# Mutating a nanobody against DsrE

Target, the bacterial sulfur reduction protein DsrE: MSEEKEKIVFVATHAGEDPERATFPLMLANAAQSMDMEAVVVLQGDGVYLAKKGYADDITFPGLTPLKQLVENYVANGGKFLT

Starting nanobody binder, numbered sequentially along the chain: QVQLQESGGGLVQAGGSLRLSCVASGRGFEYLLMVWFRQAPGKERKFVAAIFRTSTDYAESVKGRFTISRDNAKNTVHLQMNSLKPEDTAVYYCHSFDGLTGDNYWGKGTQVTVSS

In silico complex, binder last:
């Protein structure tokens, strides 16, 4: 059986300047991965900072899992960031 | 713990419209990422649309035709599906990601069939 080549692409355009919008694509990517789907997060604009090591460590939004944890889970499950 | 129930599926002619609903029971609706996926026979599940608070995202194939919205008073998310095409035929699943716990929940799906 050949592998499926299609991936779900989520675009991230925000980072620490807008924690809620920075978190949204990572929540989507984590949700997709929990269903054994392949997710790819494409970083654009300010979103490029999400790939910087340590950048997300202090980014929080009340009532949500810290962005650091979402990024770590995404990468641990084989997720990649594209620019 | 969250339970999801979809409704509003059915048979419609191409060019027609349907409105899907997903009711979330349990606590914490305001912290749920709500997502619609769809799965055509013999194919993998595909992302359709998502909403978290005021942020939305759509698959390219449905942009301009589908609109996701939420009604927090009724713990409900809607998918308004306009200009339907035969390729939109699928079982549509409601999915939630709990932003507080990281847990994921699935509905049982609702069938949408678009005839030519």
């Amino acid at each position: 059986m050949s592998e499926e080549k299609e991936k779900i692409v989520f675009v991230a355009t925000h980072a620490g300047e807008d924690p809620e919008r920075a978190t949204f694509p990572l929540m989507l990517a984590n949700a997709a991965q929990s269903m054994d789907m392949e997710a790819v997060v494409v970083l654009q604009g300010d979103g490029v900072y999400l790939a910087k090591k340590g950048y997300a460590d202090d980014i929080t939004f009340p009532g949500l899992t810290p962005l650091k944890q979402l990024v770590e889970n995404y990468v641990a499950n084989g997720g990649k960031f594209l620019t | 713990q969250v339970q999801l129930q979809e409704s509003g599926g059915g048979l419609v002619q191409a060019g027609g419209s349907l409105r899907l609903s997903c009711v979330a029971s349990g606590r914490g609706f305001e912290y749920l990422l709500m997502v619609w996926f769809r799965q055509a026979p013999g194919k993998e599940r595909k992302f359709v649309a998502a909403i978290f608070r005021t942020s939305t995202d759509y698959a390219e194939s449905v942009k301009g035709r589908f609109t996701i919205s939420r009604d927090n008073a009724k713990n409900t998310v809607h998918l308004q599906m306009n200009s339907l095409k035969p390729e939109d035929t699928a079982v549509y699943y409601c999915h939630s990601f709990d932003g507080l716990t990281g847990d994921n929940y699935w509905g049982k799906g609702t069938q949408v069939t678009v005839s030519s």

All structures and binding outcomes here are computed predictions, not measurements.

1. Q: Should mutating the binder's histidine 95 to valine be avoided? A: Yes, predicted binding drops. His95, in CDR3, rests against the target's Met35, and the shorter valine may not reach it. The mutant has no reliable pose, and the starting design remains the parent sequence.

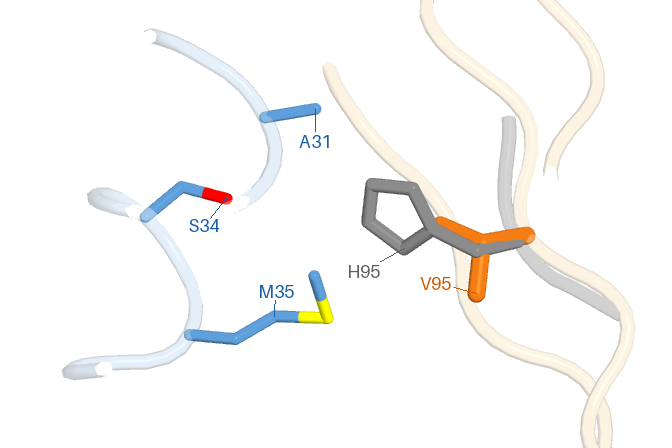
Histidine 95 to valine, overlaid on the earlier pose, with the old side chain gray, the new one orange and target Ala31, Ser34 and Met35 blue. Throughout, dashed lines are the polar contacts of just the one model drawn; the discussion ignores those that don't recur across predictions.

2. Q: Is mutating the binder's tyrosine 31 to glutamine and alanine 50 to isoleucine favourable or unfavourable? A: Unfavourable, by prediction, so neither is kept. Tyr31 in CDR1 touches target Gly63, and Ala50 in CDR2 sits against target Phe24 and Leu28. Isoleucine may crowd that spot, but the mutant cannot be placed with confidence, and either mutation could be responsible.

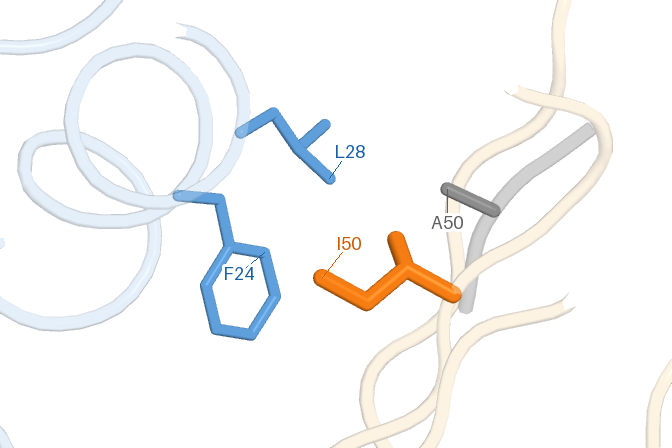
Alanine 50 to isoleucine, beside target Phe24 and Leu28.

3. Q: Does mutating the binder's glycine 28 to serine and glycine 102 to glutamine affect binding? A: It seems to: predicted binding improves, and both enter the parent sequence. Position 28 in CDR1 makes no lasting contact either way. In CDR3, Gly102 only grazes target Thr65, whereas Gln102 lies against target Thr65 and Leu70 and hydrogen-bonds to Asn73. That reach may outweigh a hydrogen bond lost between binder Gly99 and Thr65, though neither mutation is tested alone.

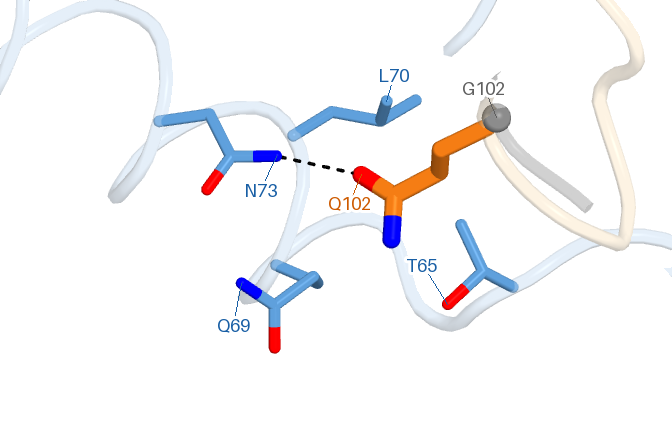
Glycine 102 to glutamine, with target Thr65, Gln69, Leu70 and Asn73.

4. Q: With tyrosine 31 to phenylalanine and leucine 33 to aspartate, does the binder fare better or worse than the parent sequence? A: Far worse in the prediction, so both are discarded. In CDR1, Tyr31 meets target Gly63, while Leu33 nestles among target Phe24, Met27 and Leu28. Burying a charge in that hydrophobic patch is probably costly, although no dependable pose emerges to confirm it.

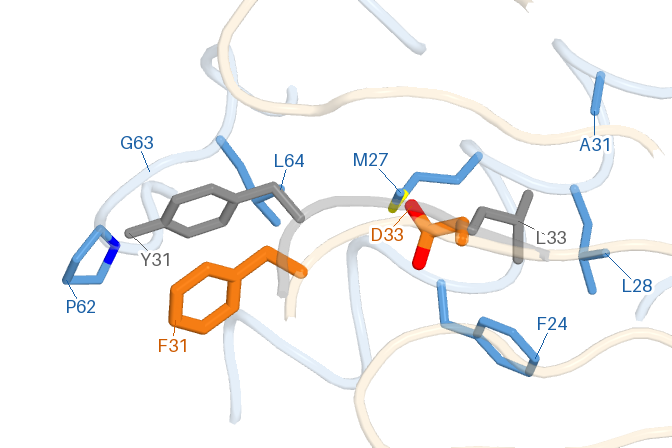
Leucine 33 to aspartate and tyrosine 31 to phenylalanine, overlaid on the earlier pose near target Phe24, Met27, Leu28 and Gly63.

5. Q: Should mutating the binder's phenylalanine 97 to tryptophan be avoided? A: Yes, modelled binding drops, so Phe97 stays. This CDR3 ring contacts target Met27, Asn30 and Leu70. The mutant docks differently, with Trp97 against target residues Ile8 through Val11 and Leu28, hydrogen-bonding to the Val9 backbone. The larger ring may not fit the original site.

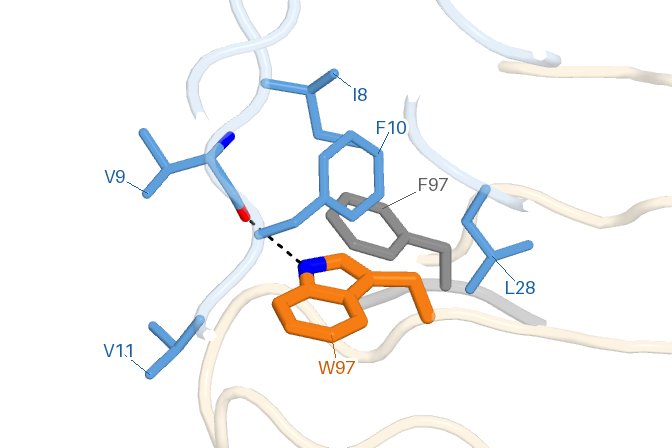
Phenylalanine 97 to tryptophan, with the old binder overlaid on the new pose near target Ile8, Val9, Phe10 and Leu28.

6. Q: Is mutating the binder's leucine 33 to tyrosine favourable or unfavourable? A: Strongly unfavourable for predicted binding, and Leu33 is retained. The mutant yields no trustworthy pose. The space that leucine fills between target Phe24, Met27 and Leu28 is probably too tight for a ring with a polar tip.

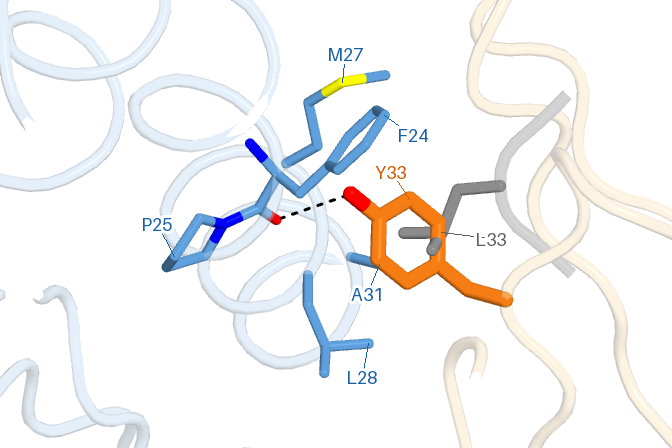
Leucine 33 to tyrosine, among target Phe24, Met27 and Leu28.

7. Q: Does mutating the binder's aspartate 57 to leucine affect binding? A: It seems to: computed binding weakens sharply, and the mutation is dropped. Asp57 in CDR2 leans on target Phe24. Leucine looks a natural partner for that ring, yet the mutant's placement is uncertain, and the contacts do not explain the loss.

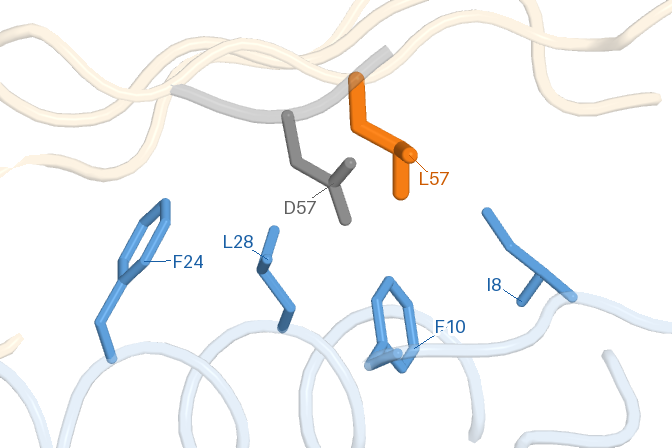
Aspartate 57 to leucine, with target Ile8, Phe10, Phe24 and Leu28.

8. Q: With leucine 33 to tyrosine, serine 55 to glycine and glycine 99 to arginine, does the binder fare better or worse? A: Far worse, by prediction, and none is kept. In the parent sequence, Ser55 in CDR2 touches target Phe24, and Gly99 in CDR3 bonds backbone to backbone with target Thr65. The mutant has no convincing pose. Tyr33 is very damaging alone, so the other mutations cannot be judged.

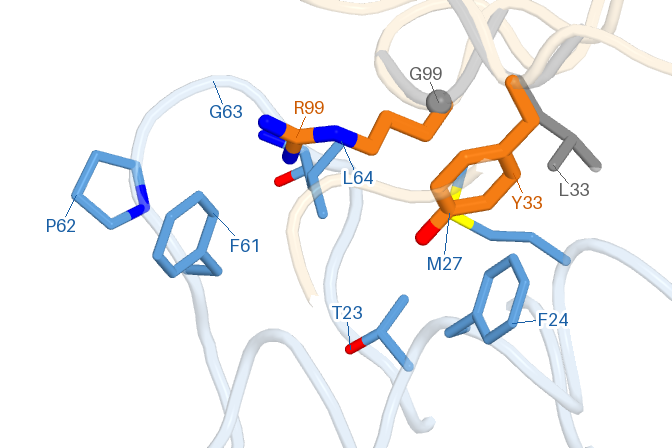
Leucine 33 to tyrosine and glycine 99 to arginine, overlaid on the earlier pose near target Phe24, Met27, Phe61 and Leu64.

9. Q: Should mutating the binder's leucine 100 to alanine be avoided? A: No, it boosts predicted binding and joins the parent sequence. Leu100 in CDR3 lies against target Gly63 and Leu64. Ala100 instead makes a backbone hydrogen bond to target Thr65, while binder Tyr31 reaches Leu64 and binder Lys46 meets target Glu6. The smaller side chain may let the loops settle closer.

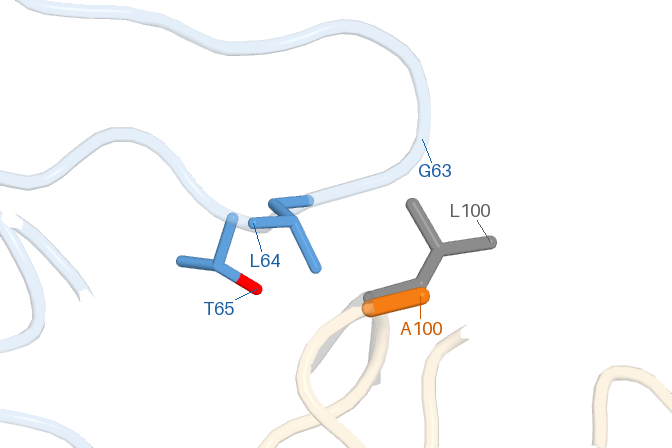
Leucine 100 to alanine, beside target Gly63, Leu64 and Thr65.

10. Q: Is mutating the binder's threonine 56 to isoleucine, glycine 99 to leucine and glutamine 102 to arginine favourable or unfavourable? A: Very unfavourable in the model, so the parent sequence stands. The pose shifts, and position 56 in CDR2 goes from skimming target Phe24 to a backbone hydrogen bond with Arg21. Leu99 meets target Met27 in place of glycine's hydrogen bonds to Thr65, while Arg102 leaves target Leu70 and only brushes Thr65. Loosening the hold on Thr65 is a plausible cause.

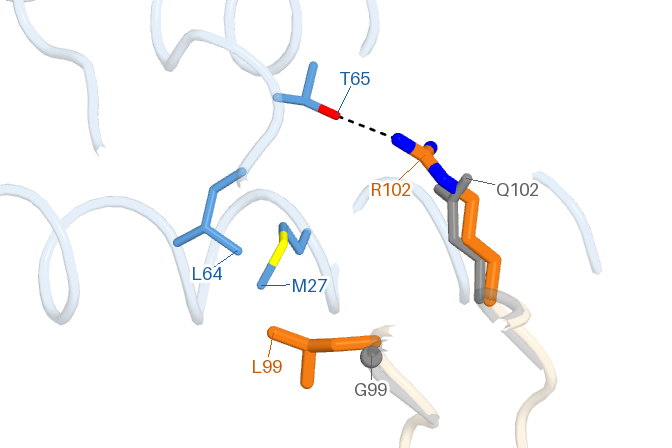
Glutamine 102 to arginine and glycine 99 to leucine, with the old binder overlaid on the new pose near target Met27, Leu64 and Thr65.

11. Q: Does mutating the binder's serine 55 to isoleucine affect binding? A: It seems to: modelled binding improves, and Ile55 is carried forward. It keeps serine's contact with target Phe24 and adds Glu20 and Arg21, perhaps by covering the nonpolar stretches of their side chains. Binder Lys46 slips away from target Glu6.

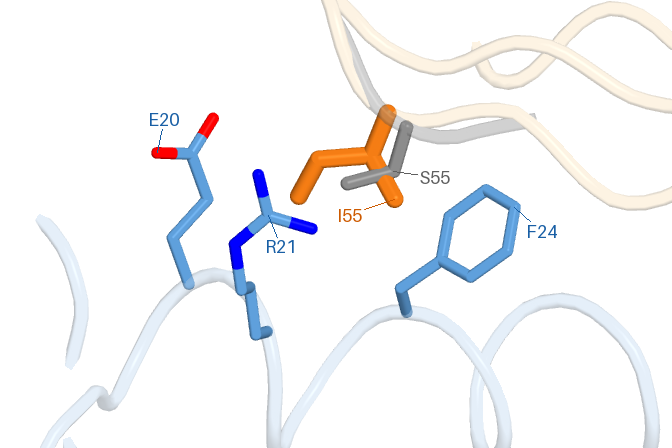
Serine 55 to isoleucine, with target Glu20, Arg21 and Phe24.

12. Q: With tyrosine 31 to asparagine and leucine 33 to valine, does the binder fare better or worse? A: Predicted binding is far worse, and the parent sequence is unchanged. Asn31 scarcely reaches tyrosine's partner, target Gly63. Val33 keeps target Met27 but loses Phe24 and Leu28, and binder Val35 also loses Leu28. Shrinking both side chains probably leaves the interface underfilled.

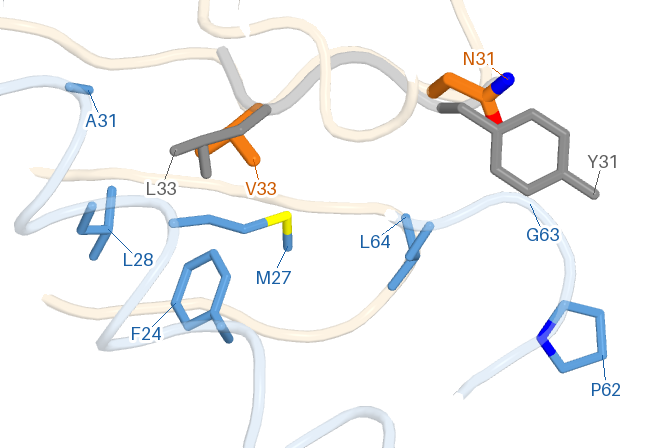
Leucine 33 to valine and tyrosine 31 to asparagine, near target Phe24, Met27, Leu28 and Gly63.

13. Q: Should combining tyrosine 31 to asparagine, leucine 33 to valine and aspartate 57 to phenylalanine in the binder be avoided? A: No, it boosts predicted binding, and all three are adopted. Where Asp57 touches target Phe24, Phe57 reaches the hydrophobic Ile8, Phe10 and Leu28. Val33 contacts target Met27 and Leu28, and Asn31 hydrogen-bonds to the target's Gly63 backbone and touches Leu64. Only Phe57 separates this mutant from mutant 12, so it accounts for the reversal. Since leucine at 57 fares badly in mutant 7, the benefit may require an aromatic ring, the smaller CDR1 residues, or both.

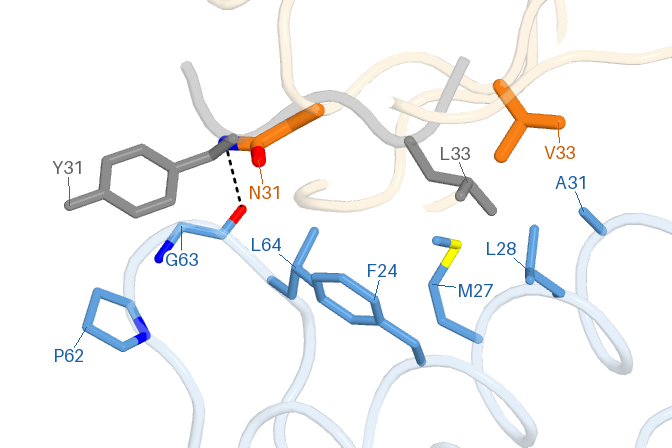
Leucine 33 to valine and tyrosine 31 to asparagine, with target Met27, Leu28, Gly63 and Leu64.

14. Q: Is mutating the binder's phenylalanine 52 to leucine favourable or unfavourable? A: Strongly unfavourable for computed binding, so Phe52 stays in CDR2. Both side chains touch target Phe24, Met27 and Leu28. However, binder Val33 and Phe97 lose Met27, even as binder Arg53 gains a salt bridge to target Glu20. The broad ring may organise the packing around it.

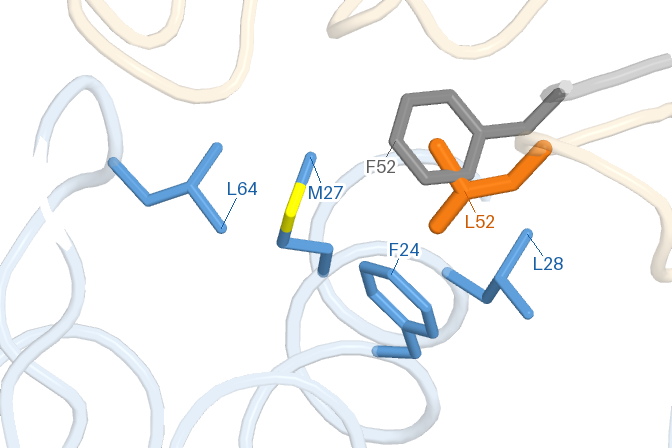
Phenylalanine 52 to leucine, among target Phe24, Met27, Leu28 and Leu64.

15. Q: Does reverting the binder's valine 33 to leucine, phenylalanine 57 to aspartate and alanine 100 to leucine affect binding? A: It seems to: predicted binding weakens, and the reversions are discarded. In a shifted pose, Leu33 trades target Met27 for Phe24, Asp57 gives up target Ile8, Phe10 and Leu28, and Leu100 loses the hydrogen bond to target Thr65. This fits mutants 9 and 13, though no single cause is isolated.

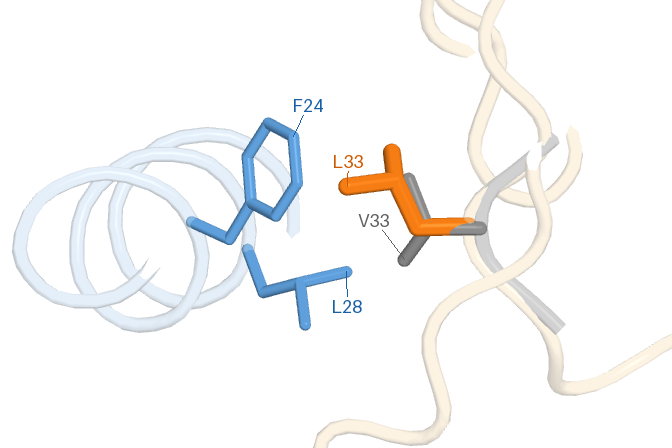
Valine 33 to leucine, with the old binder overlaid on the new pose near target Phe24 and Leu28.

16. Q: With asparagine 104 to histidine, does the binder fare better or worse than the parent sequence? A: Worse, by prediction, so Asn104 stays in CDR3. Both residues hydrogen-bond to target Ser34, but histidine also presses against it, while binder Phe97 loses that contact. Binder Phe47 also loses its backbone hydrogen bond to target Glu6. The bulkier ring may nudge the interface out of place.

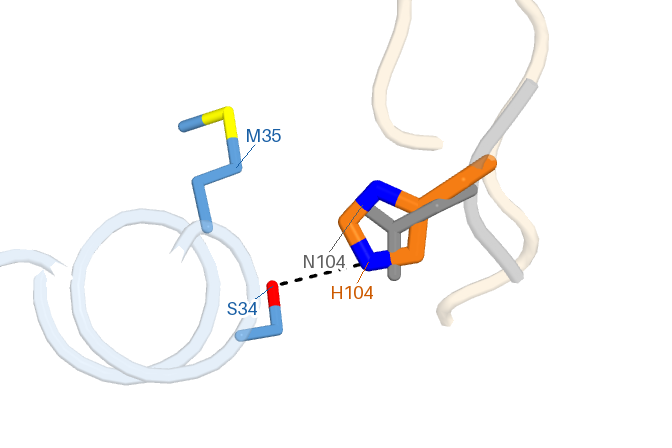
Asparagine 104 to histidine, beside target Ser34 and Met35.

The best design overall is mutant 13, predicted to bind far better than the start and with a confidently modelled interface: QVQLQESGGGLVQAGGSLRLSCVASGRSFENLVMVWFRQAPGKERKFVAAIFRTITFYAESVKGRFTISRDNAKNTVHLQMNSLKPEDTAVYYCHSFDGATQDNYWGKGTQVTVSS

It carries Ser28, Asn31, Val33, Ile55, Phe57, Ala100 and Gln102 in place of the starting residues.

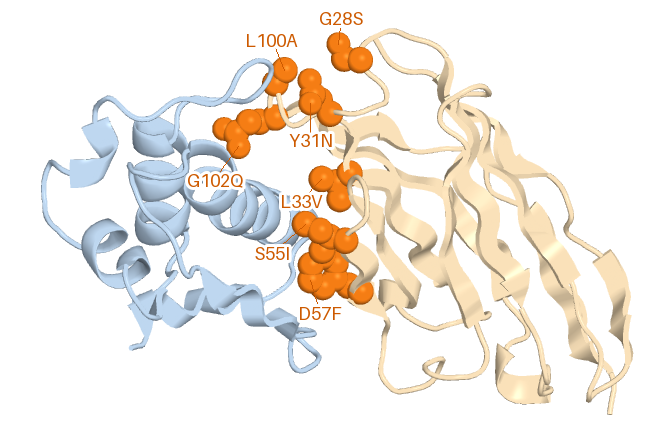
The whole final complex, with the target pale blue, the binder pale orange and side chains that differ from the start as orange spheres.

The predictions favour a binder that covers DsrE's hydrophobic face with phenylalanines. Binder Phe52 and Phe97 lie on the target helix around Met27, and Phe57, alongside the compact Asn31 and Val33, extends the cover to target Ile8 and Phe10. Binder Val35, Phe37 and His95 surround target Met35. Isoleucine at binder position 55 helps when introduced, although it is not among the final contacts.

They also favour small residues at binder positions 99 and 100, whose backbones hydrogen-bond to target Thr65. Amide side chains supply further bonds: binder Asn31 to target Gly63, Gln102 to target Asn30 and Asn73, and Asn104 to target Ser34.

In the binder, the predictions disfavour tyrosine and probably charge at 33, leucine at 52, valine at 95, tryptophan at 97 and histidine at 104. Position 57 is best chosen together with CDR1: leucine there fares badly with Tyr31 and Leu33, and the smaller Asn31 and Val33 pair does well only once Phe57 is present.